A helical minibinder against ribosomal silencing factor RsfS

The starting design is an 82-residue minibinder that lays two helices across RsfS from Gammaproteobacteria. All structures and binding outcomes here are computed, and none has been measured.

Target sequence: MSVEVSPETLLKLVTASLGDGKAEDIRVLDVRGVTSITDYMVIASGRSVRQVKALVDRVIEAVRKKNIRPLGIEGANIGEWILIDYGDVVVHTMRPETRTFYQLEKLWDQSELGSDLATAKVDS

Starting design: NKKKREYRKEFLKIVKEQIESANGYFESLRKMKKEGSSEEEIKKLLKDFLKKMKKLQKELEKLLKEDNPWYQEELKKEKLNQ

This is the structural model for those sequences.
Amino acid sequence: MSVEVSPETLLKLVTASLGDGKAEDIRVLDVRGVTSITDYMVIASGRSVRQVKALVDRVIEAVRKKNIRPLGIEGANIGEWILIDYGDVVVHTMRPETRTFYQLEKLWDQSELGSDLATAKVDS
Amino acid sequence: NKKKREYRKEFLKIVKEQIESANGYFESLRKMKKEGSSEEEIKKLLKDFLKKMKKLQKELEKLLKEDNPWYQEELKKEKLNQ
């Protein structure tokens, strides 16, 4: 049984692992119907480069228990911003200062569908 | 399909450049502060970084707009109304 984990189960495991690692400001963006790139984007912060790396290691270890490996990892050497690509889920773990300069959440808010704040859609 | 793979590849390429830029900026800033670089040198580093990030962000917005099914559906509606 190699890879029969749903995107939603993978998402749950990722966010639980980040929470267990005390990640800050975990945000999940459901981008199905907005883009074909992935199903979910997860954005979370670590207070230090060390914590960012530890969060990423924690996620990778937890997901590996389901026999799933990343398709790619970017930025791990320096660790101010690390991306984990799982296909159906893309994970961004960043220092808060880096997250401020990179406003991925605002890109998806422009579509009016990329936020947990979808209930605030009153002007259309 | 082939179009989906192309968007995904380009997305990851742009984000990789953003990641490399951000990681490089903070590493350079850390080194400059340790070496006692001037405020003008540090301001230039930040200015160059923000300019590059803004450019890459615009490229990403363009890519996501092209891949957005809602935007494509609105274009079809506009053509039908002509």

On the binder's first helix, Arg8 pairs with target Asp85, Phe11 rests on target Ile37 and Met41, and Ile19 covers target Trp81 and Leu83. The second helix runs past target Phe101 and Leu107 to the target's Gly33–Ile37 loop. Each mutant is made from the baseline, the best design so far, and its substitutions are dropped unless it improves on it.

Asp67Glu/Asn68His alters the second helix, where Asp67 hydrogen-bonds to target Thr35 and Ser36 and Asn68 only grazes the surface. This mutant is predicted to associate more readily and becomes the baseline. Glu67 keeps those bonds, His68 reaches target Leu117, and binder Tyr71 settles onto target Gly33 and Val34. The wider coverage may explain the gain.

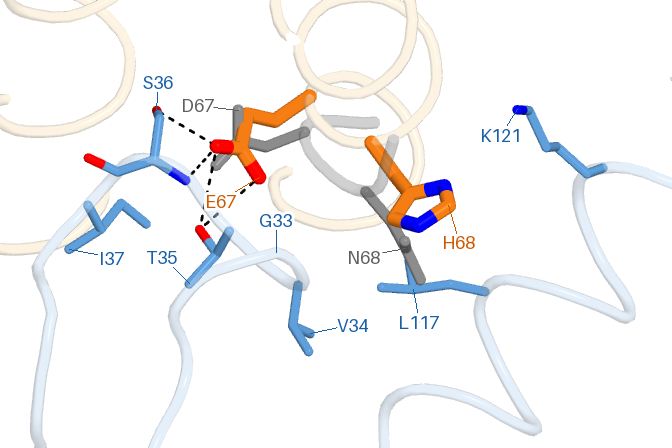
Asp67Glu/Asn68His by the target's Gly33–Ile37 loop and Leu117, with old side chains gray, new ones orange and target residues blue. Throughout, dashed lines are the polar contacts of just the one model drawn; only those that persist from model to model count as bonds in the text.

Gln57Arg/Glu67Arg/His68Phe/Tyr71Trp changes both new residues, Tyr71 on the same target loop, and Gln57, which brushes target Leu107. In the model, it probably binds less strongly. The binder shifts, and although Phe68 and Trp71 find packing and Arg57 bonds to the backbone of target Tyr102, Arg67 holds nothing. Losing the loop's hydrogen bonds plausibly outweighs these gains.

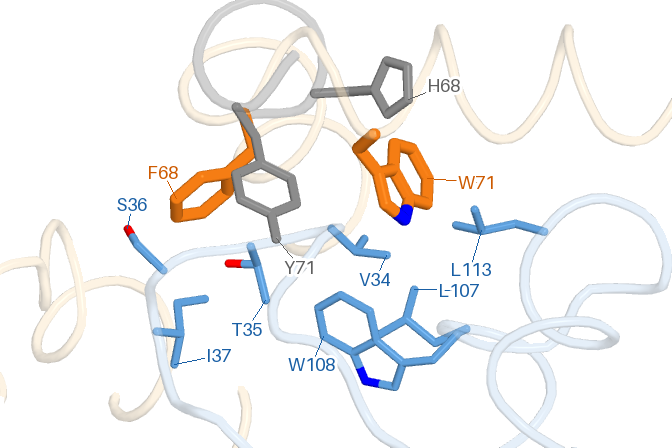
Tyr71Trp and His68Phe near target Val34–Ile37, Trp108 and Leu113, with the old binder overlaid on the new pose.

Arg8Ser/Pro69Lys replaces a proline with no lasting contact and the arginine that bonds to target Asp85 and the backbone of target Ile37 and Gly87. With these substitutions, the predicted interaction is severely undermined. Ser8 scarcely reaches target Ile37 and Lys69 stays free, so the loss of arginine's polar network is the likely cause.

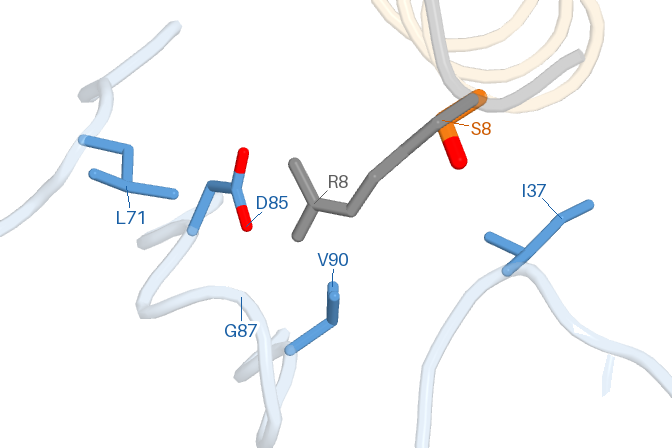
Arg8Ser beside target Ile37, Asp85 and Gly87.

In Gln18Tyr/Trp70Tyr, the outgoing glutamine lies against target Trp81 and the tryptophan against target Ser36. The mutant is expected to associate far less readily than the baseline. Tyr18 touches target Trp81 and Tyr102, while Tyr70 loses its hold. Either crowding between the rings or the lost loop contact could be responsible.

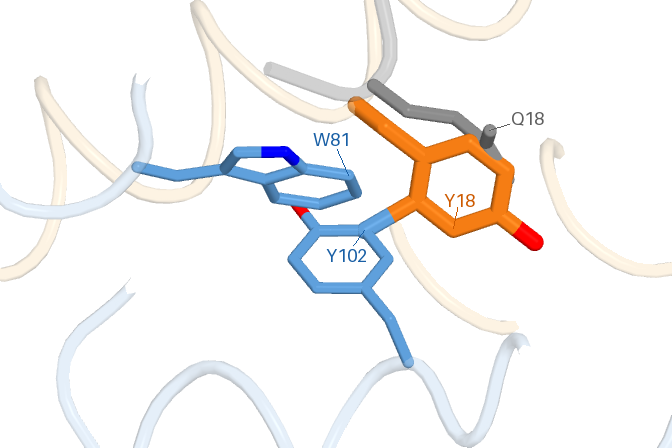
Gln18Tyr with target Trp81 and Tyr102.

Ile19Ala/Arg30Trp acts on the first helix, where Ile19 spans target Glu74, Trp81 and Leu83 and Arg30 forms a salt bridge with target Glu80. The variant is predicted to bind much less strongly. Ala19 reaches only target Trp81 and Trp30 finds no partner, suggesting a cost from thinner hydrophobic packing, the missing bridge, or both.

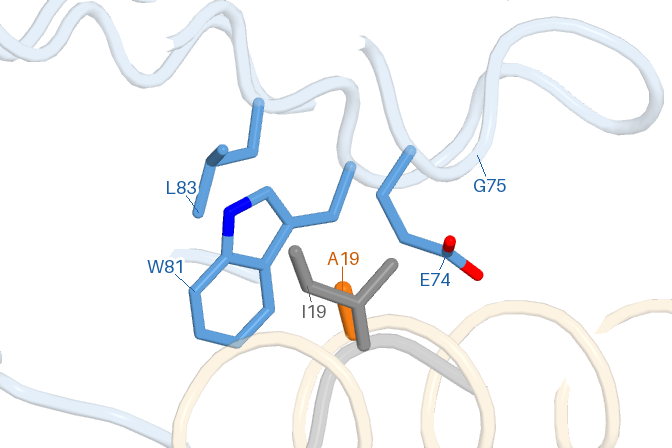
Ile19Ala facing target Glu74, Trp81 and Leu83.

Phe49Met/Leu64Ile exchanges second-helix residues resting on target Phe101 and Trp108, respectively. The computed interaction is essentially undisturbed, and the baseline stays. Met49 hardly meets its partner, but Ile64 touches target Leu107, Trp108 and Leu113, so losses and gains may cancel.

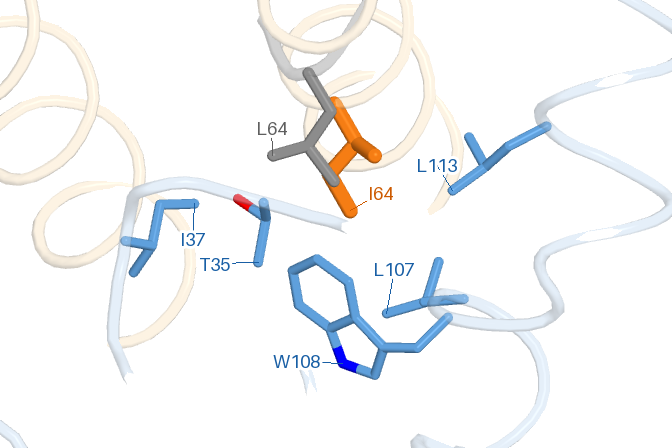
Leu64Ile among target Leu107, Trp108 and Leu113.

Glu10Gln/Leu46Tyr/Met53Ile/Glu61Lys involves Leu46 on target Phe101, Met53 on target Tyr102, and two glutamates with little or no contact. The mutant is modelled to associate more readily, and all four substitutions carry forward. Tyr46 stays on target Phe101, Ile53 spans both rings, and Lys61 meets target Leu107, although binder Arg30 loses its salt bridge. Fuller packing on the aromatic pair may help, but no substitution is isolated.

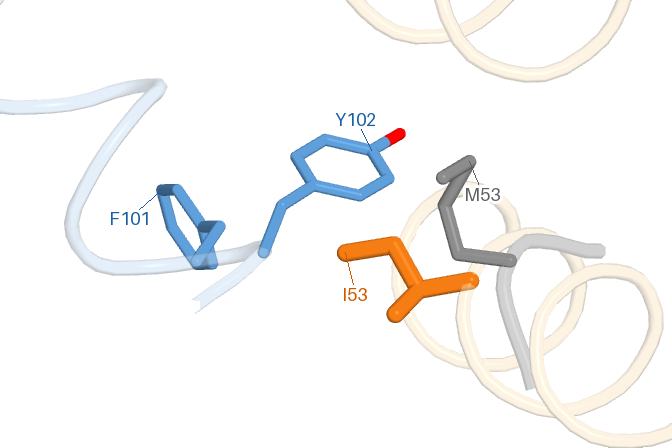
Met53Ile against target Phe101 and Tyr102.

Ile53Gln/Leu64Lys/Glu67Leu/Tyr71Arg replaces Ile53 on those rings, Leu64 on target Leu107 and Trp108, and two residues gripping the target's Gly33–Ile37 loop. Predicted binding is far weaker. Gln53, Lys64 and Arg71 each make a hydrogen bond, but Leu67 cannot bond to target Thr35 and Ser36, and binder Phe26 and Tyr46 leave target Phe101. New polar bonds seem poor compensation for the lost loop bonds and hydrophobic cover.

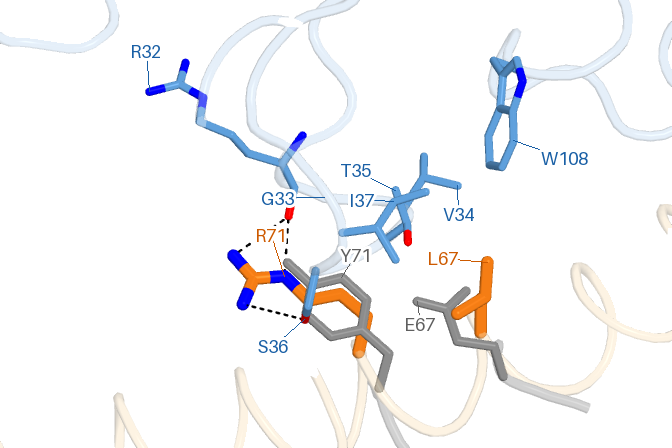
Tyr71Arg and Glu67Leu along target Arg32–Ile37.

Glu27Asp/Pro69Lys shortens a side chain lying on target Ile78 and again replaces the unengaged proline. With this pair, the predicted interaction is reinforced, and both join the baseline. Asp27 keeps the same partner and Lys69 has none, so their own contacts do not explain the result. Elsewhere, binder Gln57 bonds to the backbone of target Phe101, and binder Lys61 pairs with target Glu112. The tolerance of Lys69 here points to Arg8Ser as the earlier liability.

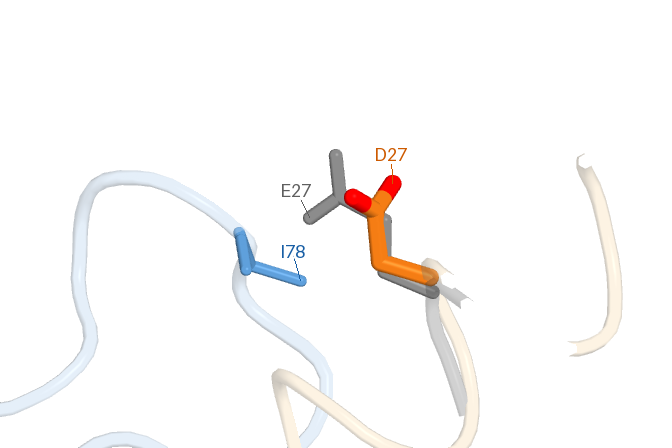
Glu27Asp next to target Ile78.

Ile19Phe/Glu67Asn enlarges the residue over target Trp81 and Leu83 and neutralizes the one bonded to target Thr35 and Ser36. The mutant is computed to associate far less readily. Asn67 retains the hydrogen bonds, whereas Phe19 trades target Leu83 for Gly75, whose backbone loses its bond to binder Asn23. The ring may fit poorly, though the change at 67 could also matter.

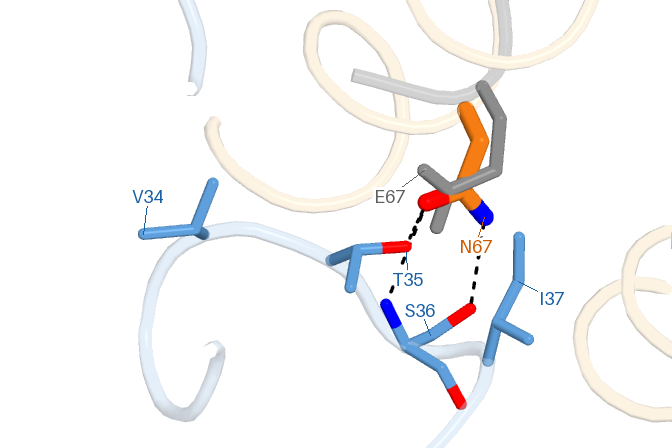
Glu67Asn beside target Thr35, Ser36 and Ile37.

Gln18Ser/Glu67Gly trims the glutamine on target Trp81 and Tyr102 and removes the loop-bonding glutamate side chain. The variant is expected to bind much less strongly. Ser18 preserves its predecessor's contacts while Gly67 makes none, which implicates the glycine, a residue that also tends to destabilize helices.

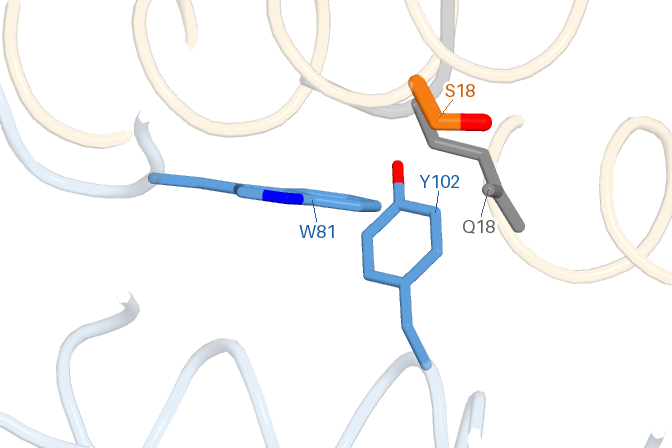
Gln18Ser with target Trp81 and Tyr102.

Ile53Met/Lys65Asn restores methionine over target Phe101 and Tyr102 and replaces a lysine that skims target Leu113. The modelled interaction is about unchanged, so neither is kept. Met53 covers both rings and Asn65 remains peripheral, suggesting that position 53 accepts either hydrophobic shape.

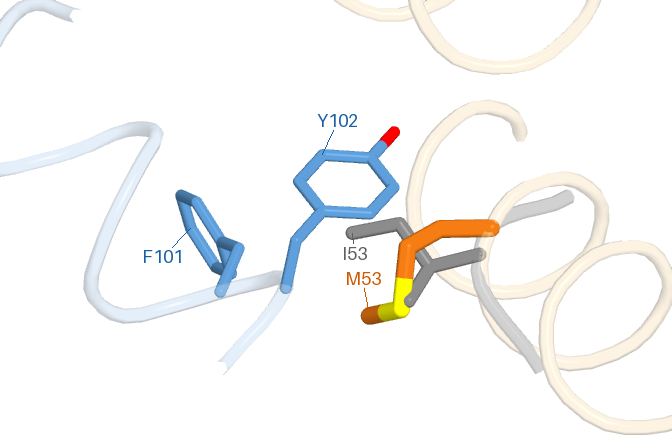
Ile53Met against target Phe101 and Tyr102.

Tyr7Glu/Ile19Leu/Phe26Leu/Gln57Phe changes Tyr7 at the fringe of target Ile37, Ile19 over target Trp81, Phe26 on target Glu80, Glu97 and Thr98, and Gln57, bonded to the backbone of target Phe101 and Tyr102. The mutant is predicted to associate far less readily. It cannot be placed reliably on the target, so contacts offer no explanation.

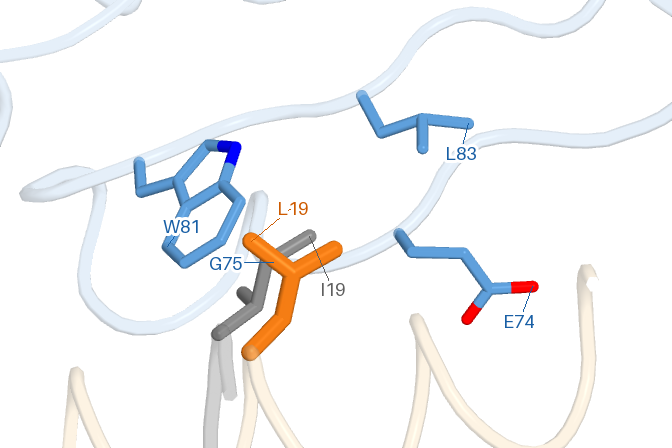
Ile19Leu with target Glu74, Trp81 and Leu83.

In Phe11His/His68Phe, the original phenylalanine sits among target Ile37, Met41 and Trp108, while the histidine touches target Leu113 and bonds to the backbone of target Val34. By prediction, the variant probably binds less strongly. His11 loses target Met41, and Phe68 only grazes the loop. The exchange seems to put a polar ring in a greasy site while removing a useful hydrogen bond.

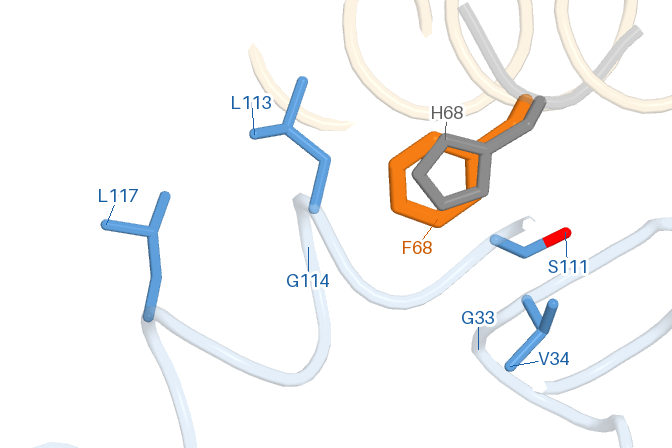
His68Phe near target Gly33, Val34 and Leu113.

Ile19Arg/Leu64Asp/His68Ile/Tyr71Asn puts charges at the positions covering target Trp81 and Trp108 and replaces two rings on target Val34. Due to these changes, the computed interaction is greatly undermined. No dependable binding arrangement emerges. Burying charge against hydrophobic patches is a plausible cause, but there are no contacts to confirm it.

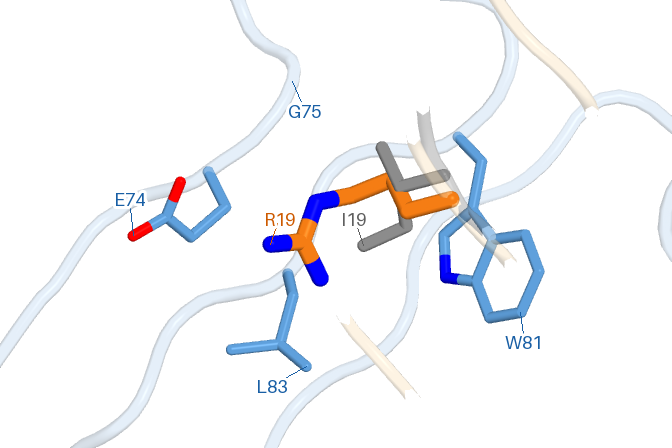
Ile19Arg with target Glu74, Trp81 and Leu83.

Ile19Tyr/Leu64Ile revisits the residue on target Glu74, Trp81 and Leu83 and the one on target Leu107 and Trp108. The mutant is expected to associate much less readily. Tyr19 adds a hydrogen bond to target Glu74, but binder Lys16 leaves that residue, binder Asn23 loses its bond to target Gly75, and Ile64 keeps only target Trp108. Since Leu64Ile appears in an earlier neutral mutant, the bulky tyrosine is the likelier cause.

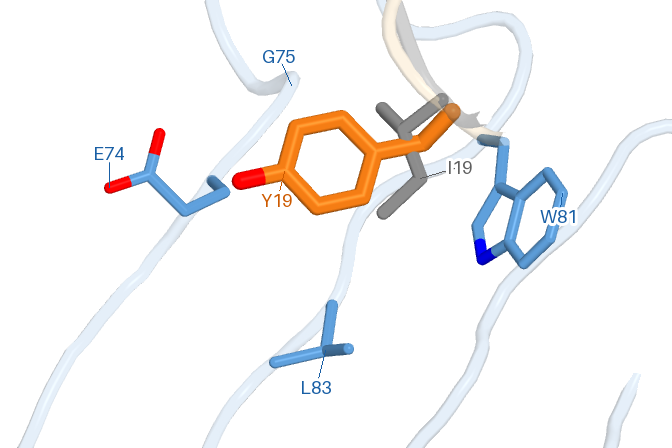
Ile19Tyr facing target Glu74, Gly75, Trp81 and Leu83.

Ala22Pro/Phe49Leu changes two residues touching target Tyr102, the latter also on target Phe101. The variant is modelled to bind far less strongly. Pro22 adds contact with target Thr98, but Leu49 disengages and binder Asn23 loses bonds to the backbone of target Gly75 and Trp81. Proline may distort the first helix, compounding the lost aromatic packing.

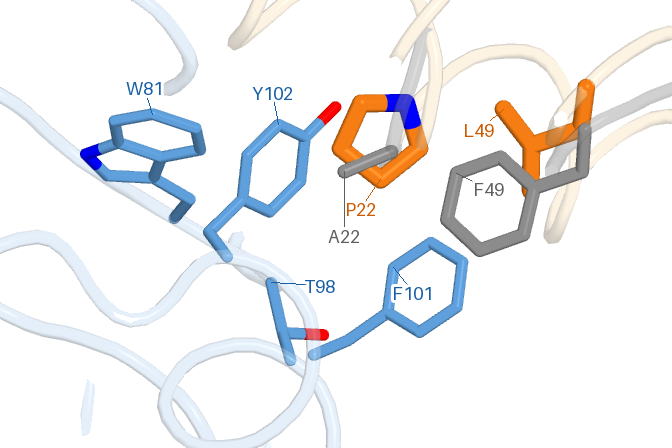
Ala22Pro and Phe49Leu near target Trp81, Thr98, Phe101 and Tyr102.

Glu20Asp/Tyr46Leu/Ile53Phe/Tyr71Phe alters a free glutamate, two residues on target Phe101, and the tyrosine along target Gly33–Ser36. The predicted interaction is largely undisturbed, and the baseline stands. Phe53 and Phe71 keep their predecessors' partners, which may be enough even though Leu46 disengages and binder Gln57 loses its bonds to the target backbone.

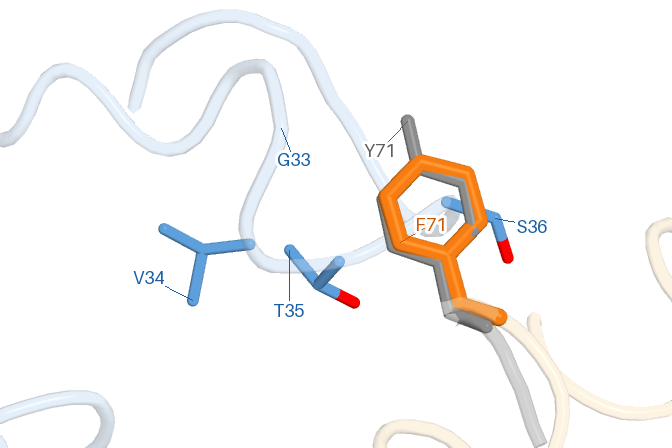
Tyr71Phe along target Gly33–Ser36.

The best design overall is Glu10Gln/Glu27Asp/Leu46Tyr/Met53Ile/Glu61Lys/Asp67Glu/Asn68His/Pro69Lys. It is predicted to bind far better than the starting design, with a confidently modelled interface.

Final design: NKKKREYRKQFLKIVKEQIESANGYFDSLRKMKKEGSSEEEIKKLYKDFLKKIKKLQKELKKLLKEEHKWYQEELKKEKLNQ

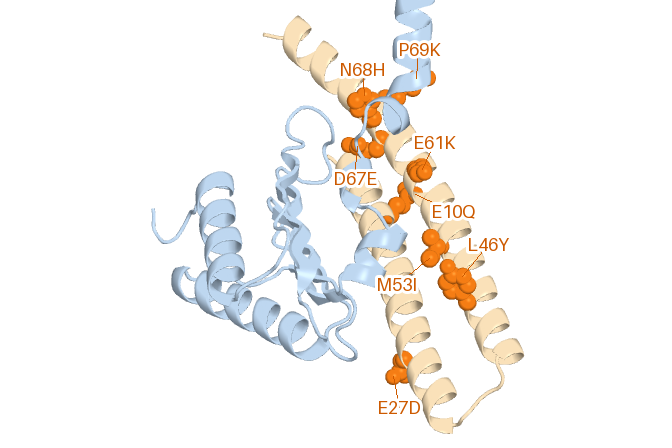
The final complex, with the target pale blue, the binder pale orange and side chains that differ from the start as orange spheres.

On the first helix, the predictions favor arginine at 8 to bond with target Asp85 and the nearby backbone, phenylalanine at 11 against target Ile37, Met41 and Trp108, and isoleucine at 19 over target Trp81 and Leu83, with binder Asn23 bonded to the adjacent target backbone. Every mutant that replaces Ile19 fares much worse, although each carries other substitutions too.

On the second helix, they favor hydrophobic side chains at 49 and 53 over target Phe101 and Tyr102, and at 64 against target Trp108. Position 53 appears to accept isoleucine, methionine or phenylalanine. The target's Gly33–Ile37 loop is best served by a hydrogen-bonding glutamate at 67, histidine at 68 and an aromatic ring at 71. The predictions argue against charges on the hydrophobic patches, bulky rings at 18 or 19, proline within the first helix, and removing the side-chain hydrogen bonds at 8 or 67.